# Designing a minibinder for Streptomyces chorismate mutase

The target is chorismate mutase from Streptomyces: MSTETARTTPRPATPGTGEDGESGDATAGATAAARSRIDELDGRIIALVQERRTVSAGIQRARVEAGGRRVELAREMEILDRYRGELGRPGTQLAMTLLALCRGQL

The starting binder is: ESEEEEEEERYKREQKELALEYFALVLAANGGEFTPEMEEFFKKILEMLKEEGVDVSLEELKKAAQ

Predicted starting complex, target first:
Amino acid sequence: MSTETARTTPRPATPGTGEDGESGDATAGATAAARSRIDELDGRIIALVQERRTVSAGIQRARVEAGGRRVELAREMEILDRYRGELGRPGTQLAMTLLALCRGQL
Amino acid sequence: ESEEEEEEERYKREQKELALEYFALVLAANGGEFTPEMEEFFKKILEMLKEEGVDVSLEELKKAAQ
Repeated sequence: MSTETARTTPRPATPGTGEDGESGDATAGATAAARSRIDELDGRIIALVQERRTVSAGIQRARVEAGGRRVELAREMEILDRYRGELGRPGTQLAMTLLALCRGQL
Repeated sequence: ESEEEEEEERYKREQKELALEYFALVLAANGGEFTPEMEEFFKKILEMLKEEGVDVSLEELKKAAQ
């Protein structure tokens, strides 16, 4: 915890110590931490979606250049089934939106 | 006086509209033609949605694609 030399040498302001520093307002801190965690998760989700869009666009471009179809319907169905199975009804709608987002325009 | 029925009806309508938008986009991405392969794809998804309480017909899909 606090020691005799704390102010002279700046510590990396990194992870909180494992010490039992109980604050009197732990509820406000817990809510703020949870909100920060959600923001972090959203950032990761968005990044994955953007990566998926990039990969999908490359695949579609390669297929079109080779004279193939832009959309593989069997794959589309597999993706929809997976999202529905893992996330339920909201997952079906999520997957439809995600696939549309990754389709791009020509 | 059934607030529950009104909420369920709104939910189903919104889900139906989202599904129709998705189908229109998939159709357009594949050239806008209702091939037999495309029909099979839509029919499987229509069954999936029907199990989830959302009733969309193949005719509604074809109309929405225009």

Every structure and binding effect described here is computed, not measured.

## Round 1: Y11→F

Binder Y11, in helix 1, has no contacts to trust, since the starting design cannot be placed reliably on the target. Would Y11→F be expected to raise or lower binding?

Raise it greatly, and this becomes the working design. F11 rests against target R89 and Q93, which apparently suit a ring without a polar hydroxyl.

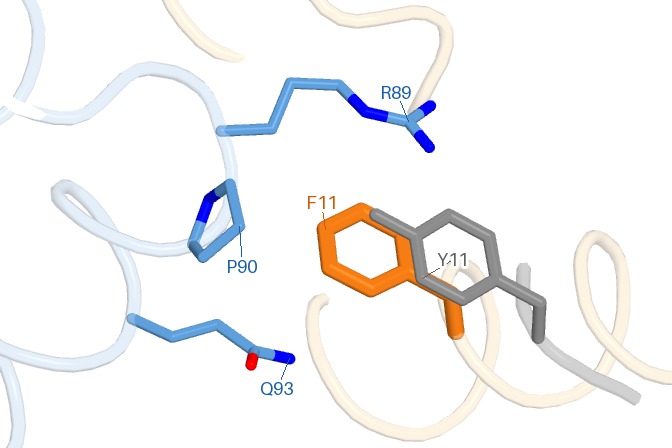
Y11→F beside target R89, P90 and Q93, with the old side chain gray, the new one orange and target residues blue. Each close-up shows one of several predicted models, with close polar atoms joined by dashes; the discussion ignores those that don't recur across predictions.

## Round 2: L18→Q, A29→Q, M38→Y

In helix 1, L18 meets target Q93 and M96, and A29 grazes R70, V71, R103 and Q105. In helix 2, M38 meets target L73. Are these replacements harmful or helpful?

Harmful, by prediction. Q18 keeps its neighbors and hydrogen-bonds to target T97 and the Q93 backbone; Q29 meets R103, and Y38 meets L73. The new bonds may not repay the cost of burying polar groups, though no single replacement can be blamed.

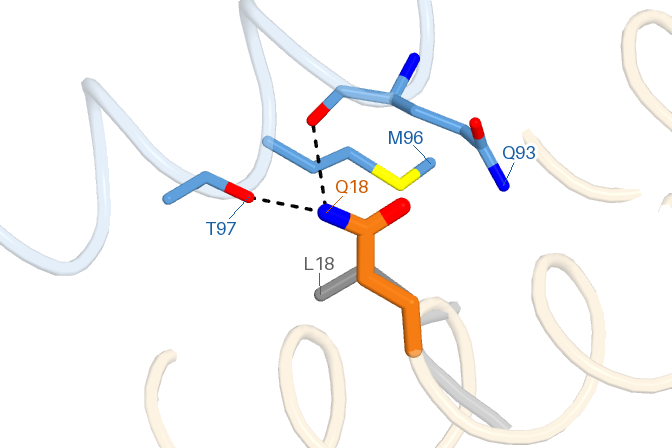
L18→Q with target Q93, M96 and T97.

## Round 3: F11→Y, E14→S

F11 lies against target R89 and Q93, while E14, a turn along, brushes Q93. Does this pair of replacements bring stronger binding?

No, predicted binding weakens sharply, and no reliable complex emerges. Restoring the tyrosine probably explains this, given round 1.

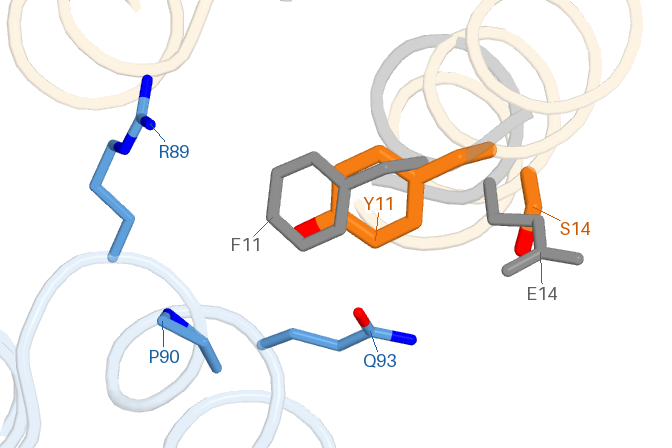
F11→Y and E14→S with target R89, P90 and Q93.

## Round 4: Q15→R, F41→L

Q15 in helix 1 touches target Q93; F41 in helix 2 covers L73, E76 and M77. Should these replacements raise or lower binding?

Lower it greatly, most likely, as the binder's placement becomes uncertain. Arginine might be repelled by target R89, or leucine might cover less than the ring.

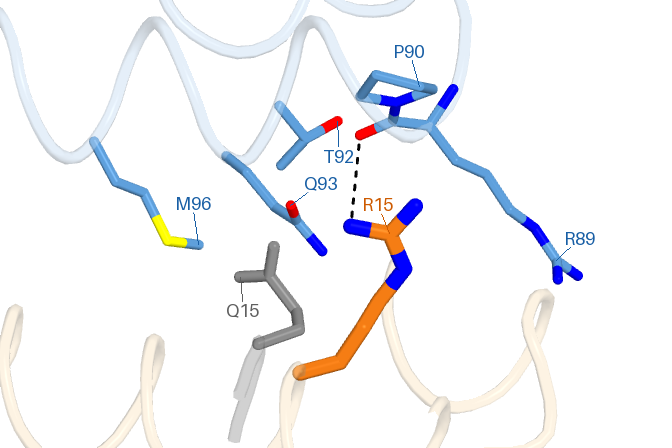
Q15→R with target R89, T92 and Q93.

## Round 5: L25→Y, F41→R

L25 in helix 1 just reaches target A100, and F41 sits on L73, E76 and M77. Do tyrosine and arginine harm or help?

They harm the modelled complex badly, leaving no dependable arrangement. Crowding at 25 and charge on a largely nonpolar patch are both plausible causes.

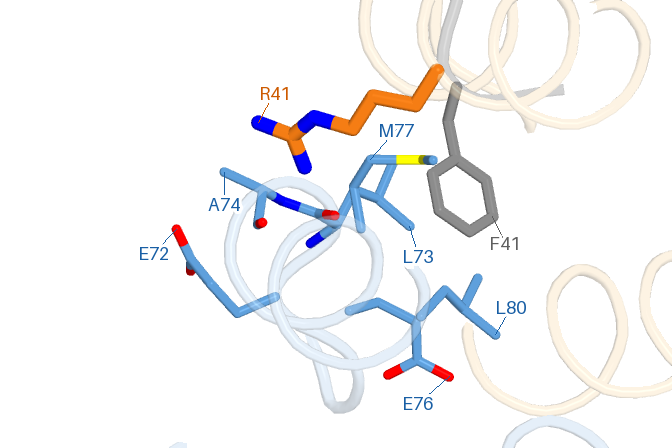
F41→R laid onto the earlier pose, with target L73, E76 and M77.

## Round 6: L18→I

L18 contacts target Q93 and M96. Does its isomer bring stronger binding?

No, computed binding about matches the working design, which stays. I18 keeps only Q93, binder F11 loses Q93, and binder L49 picks up M96, shifts that may cancel.

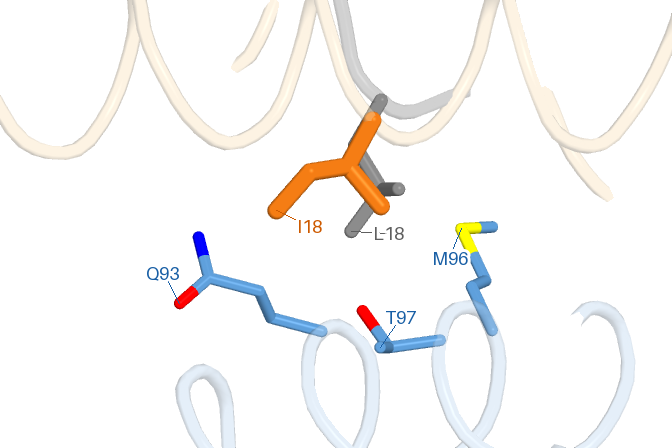
L18→I with target Q93, M96 and T97.

## Round 7: L18→I, L25→S, E52→Q

L18 meets target Q93 and M96, and L25 skims A100. E52 in helix 2 lies against target R84, R89 and T92, hydrogen-bonding to T92 and, through backbone, to R89. Would the trio raise or lower binding?

Raise it, the prediction says, and all three carry forward. I18 holds both neighbors, Q52 keeps both bonds, and S25 settles against target A100 while hydrogen-bonding to R103. That bond may contribute, but this round cannot apportion credit.

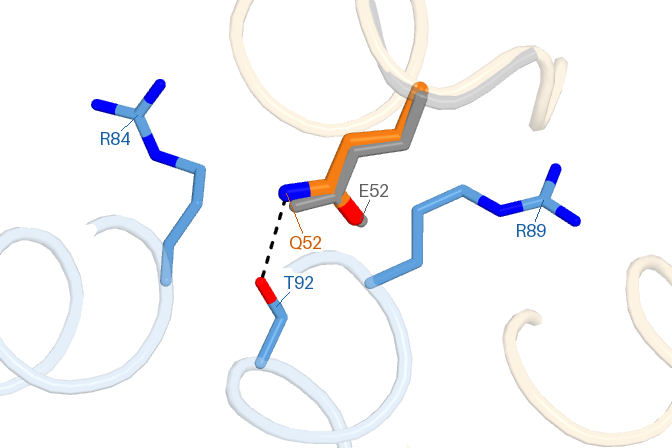
E52→Q with target R84, R89 and T92.

## Round 8: Q52→E

Q52 touches target R84 and bonds to R89 and T92. Is restoring the charge harmful or helpful?

Neither; it is predicted to be roughly neutral, so Q52 stays. E52 forms a salt bridge with target R84 to no evident benefit. With the replacements at 18 and 52 each neutral alone, S25 becomes the likeliest source of round 7's gain.

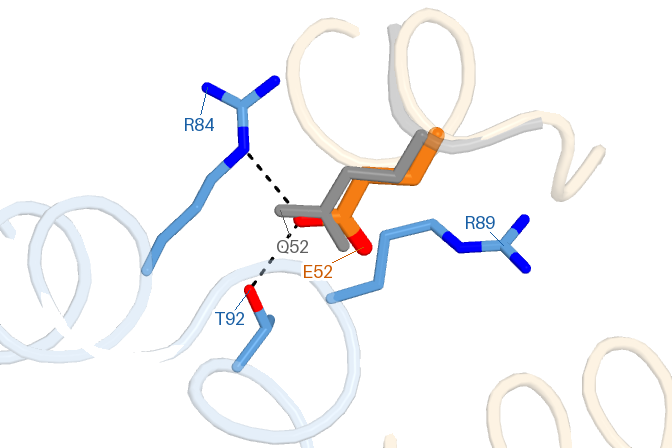
Q52→E with target R84, R89 and T92, the old binder laid onto the new pose.

## Round 9: Q15→T, F41→H

Q15 leans on target Q93, and F41 on L73, E76 and M77. Do threonine and histidine strengthen binding?

Yes, stronger binding is predicted, and both join the working design. T15 hydrogen-bonds to Q93, while H41 keeps the old ring's neighbors. The gain could come from that bond or from a polar ring beside acidic E76.

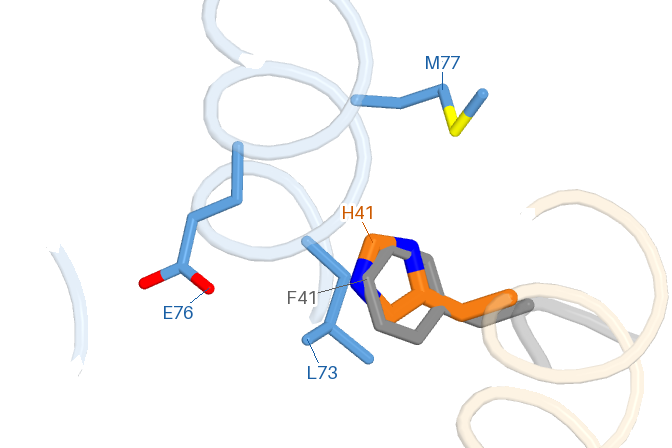
F41→H with target L73, E76 and M77.

## Round 10: V26→A, M48→R

V26 in helix 1 lightly contacts target L73, E76 and R103; M48 in helix 2 rests on R84. Would these replacements raise or lower binding?

Lower it greatly, by prediction. A26 still grazes L73 and R103, and R48 trades R84 for target M77 and a salt bridge with D81. Binder A29, E37 and H41 each lose a contact, suggesting a disturbed fit that the bridge cannot offset.

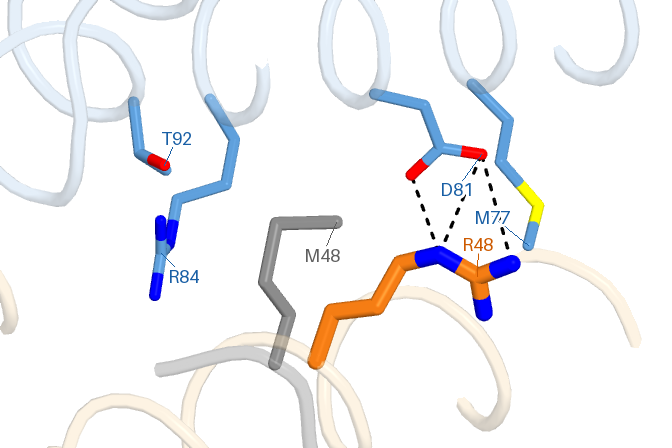
M48→R with target M77, D81 and R84.

## Round 11: E8→T

E8, early in helix 1, forms a salt bridge with target R89. Is threonine harmful or helpful?

Harmful to the computed complex. T8 makes no lasting target contact, so the lost charge pair is the likely cause.

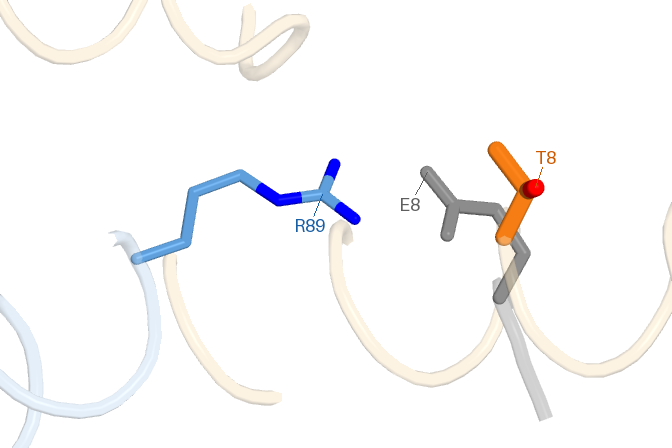
E8→T with target R89.

## Round 12: D55→N

D55 sits in a binder loop without a stable target partner. Does removing its charge strengthen binding?

No, expected binding is about the same, and D55 stays. N55 finds no partner either, which probably explains the indifference.

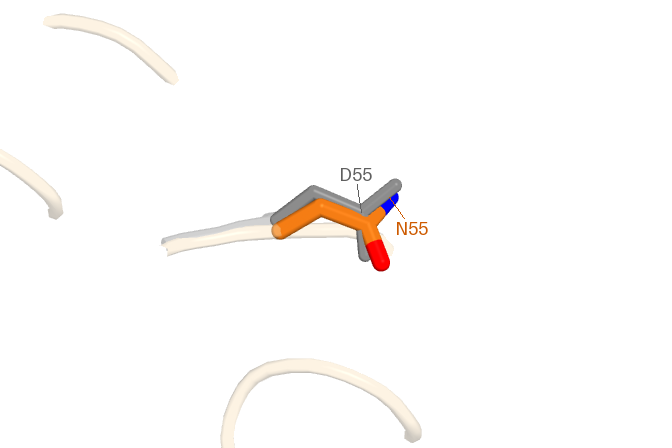
D55→N, with no target residue near enough to draw.

## Round 13: F11→R, A19→Y, Y22→H

Along helix 1, F11 meets target R89 and Q93, and A19 meets M96. Y22 hydrogen-bonds to target E76 and nestles against L80, M96 and L99. Should replacing all three raise or lower binding?

Lower it severely, most likely; no trustworthy placement remains. Repulsion from target R89, crowding at 19 or shorter reach at 22 could each contribute.

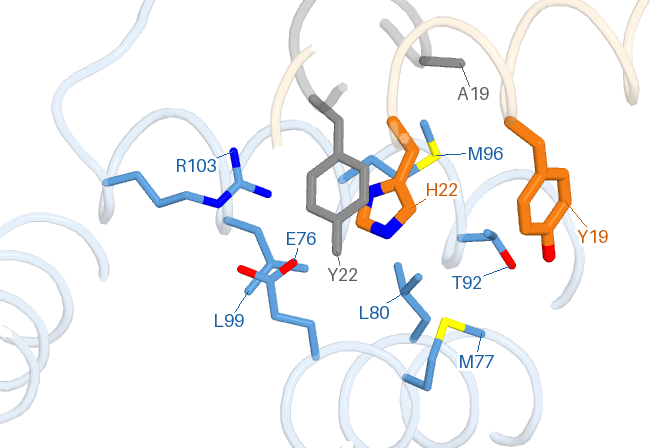
Y22→H and A19→Y with target E76, L80, M96 and L99.

## Round 14: K44→R

K44 in helix 2 lies along target M77. Is arginine harmful or helpful?

Neither, in the prediction, so K44 remains. R44 touches the same methionine, suggesting that either long side chain serves.

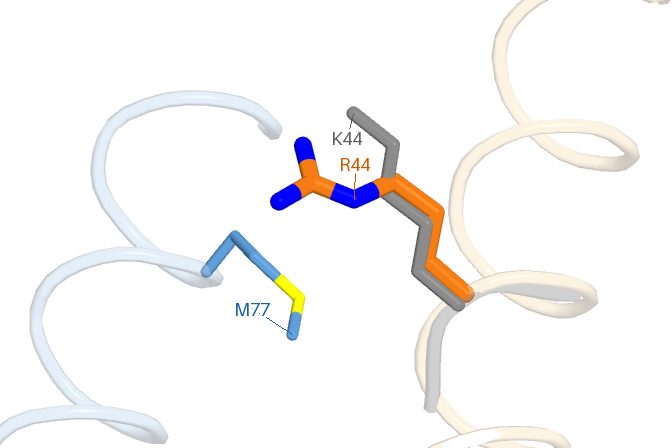
K44→R with target M77.

## Round 15: I45→L

I45 in helix 2 contacts target L80. Does moving its branch bring stronger binding?

Yes, modelled binding strengthens, and L45 is kept. It reaches target M96 as well as L80, while binder V26 gains L73 and M48 gains D81. Leucine's shape seems to fit this hydrophobic patch better.

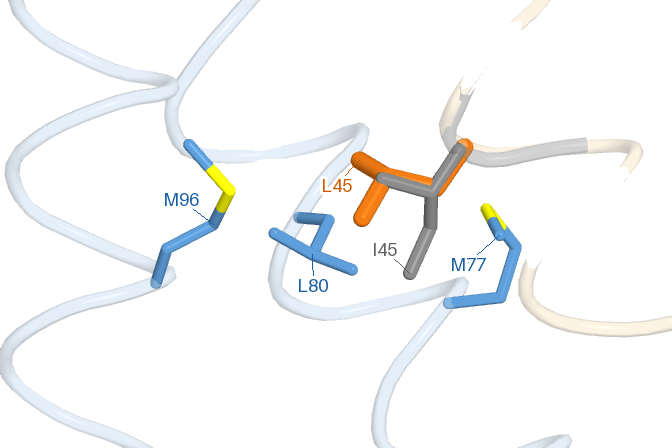
I45→L with target M77, L80 and M96.

## Round 16: A19→P, Y22→E, S25→P

A19 touches target M96, Y22 spans E76, L80, M96 and L99, and S25 engages A100 and R103. Would these replacements raise or lower binding?

Lower it drastically, by prediction, with no credible complex left. Prolines probably disrupt helix 1, and glutamate would put negative charge near target E76 and its nonpolar neighbors.

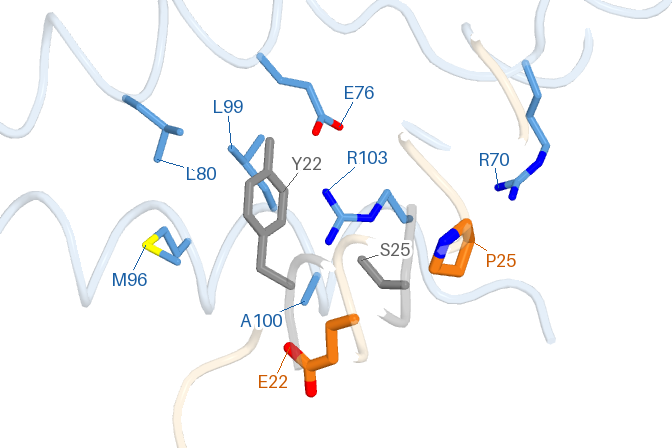
Y22→E and S25→P with target E76, L80, A100 and R103.

## Round 17: F11→L

F11 presses against target R89 and Q93. Is a smaller hydrophobic side chain harmful or helpful?

Harmful to predicted binding. L11 only brushes those residues, so the ring's broad face seems to matter.

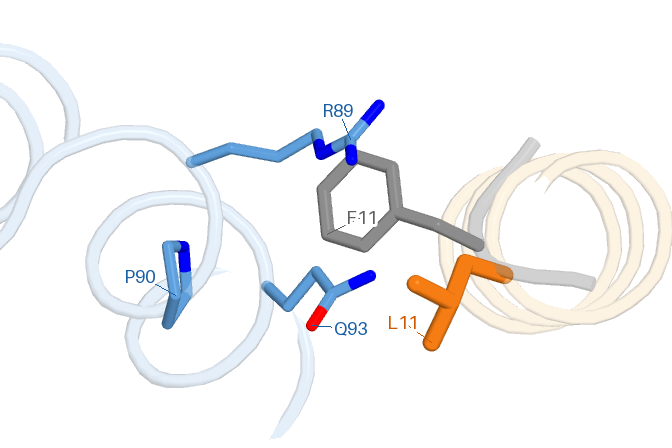
F11→L with target R89, P90 and Q93.

## Round 18: Y22→M, Q52→T

Y22 bonds to target E76 amid L80, M96 and L99, while Q52 engages R84, R89 and T92. Do methionine and threonine strengthen binding?

No, computed binding weakens greatly. M22 makes only glancing contacts and loses the E76 bond; T52 retains only R89. Either loss could be responsible.

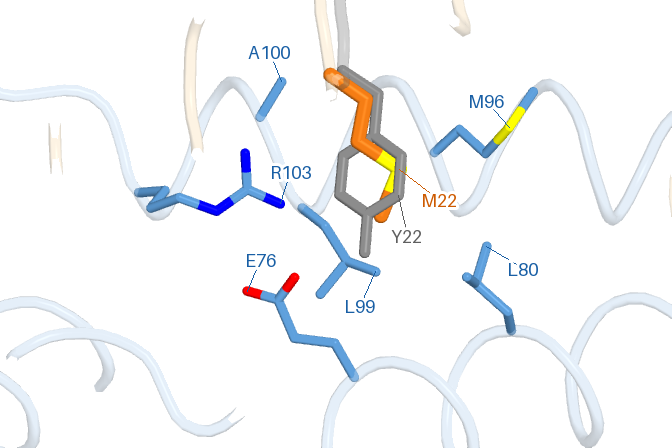
Y22→M with target E76, L80, M96 and L99.

## What this target wants from a binder

The best design, from round 15, is predicted to bind far better than the start: ESEEEEEEERFKRETKEIALEYFASVLAANGGEFTPEMEEHFKKLLEMLKEQGVDVSLEELKKAAQ

It carries Y11→F, Q15→T, L18→I, L25→S, F41→H, I45→L and E52→Q.

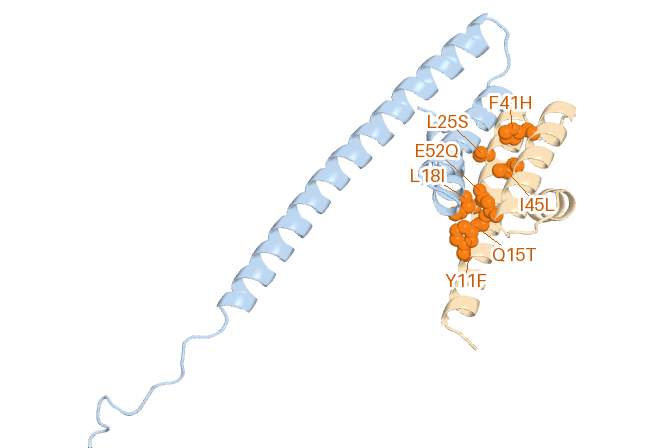
The final complex, with the target pale blue, the binder pale orange and side chains that differ from the start as orange spheres.

The predictions favor a hydrophobic center, with binder I18, A19, Y22 and L45 gathered on the patch formed by target L80, M96 and L99. Single replacements give the clearest preferences: leucine at 45, phenylalanine at 11 against target R89 and Q93, and glutamate at 8 to pair with R89.

Combined replacements suggest, less firmly, tyrosine at 22 for target E76, small hydroxyl-bearing residues at 15 and 25 for Q93 and R103, a ring at 41 over L73 and M77, and methionine at 48 beside R84. Binder position 18 accepts leucine or isoleucine, 44 lysine or arginine, and 52 glutamine or glutamate.

The predictions disfavor tyrosine or leucine at 11 and losing the charge at 8. Designs with prolines in helix 1, or arginine at 11, 15, 41 or 48, also fare poorly, though always alongside other replacements. An added hydrogen bond or salt bridge does not by itself promise better predicted binding.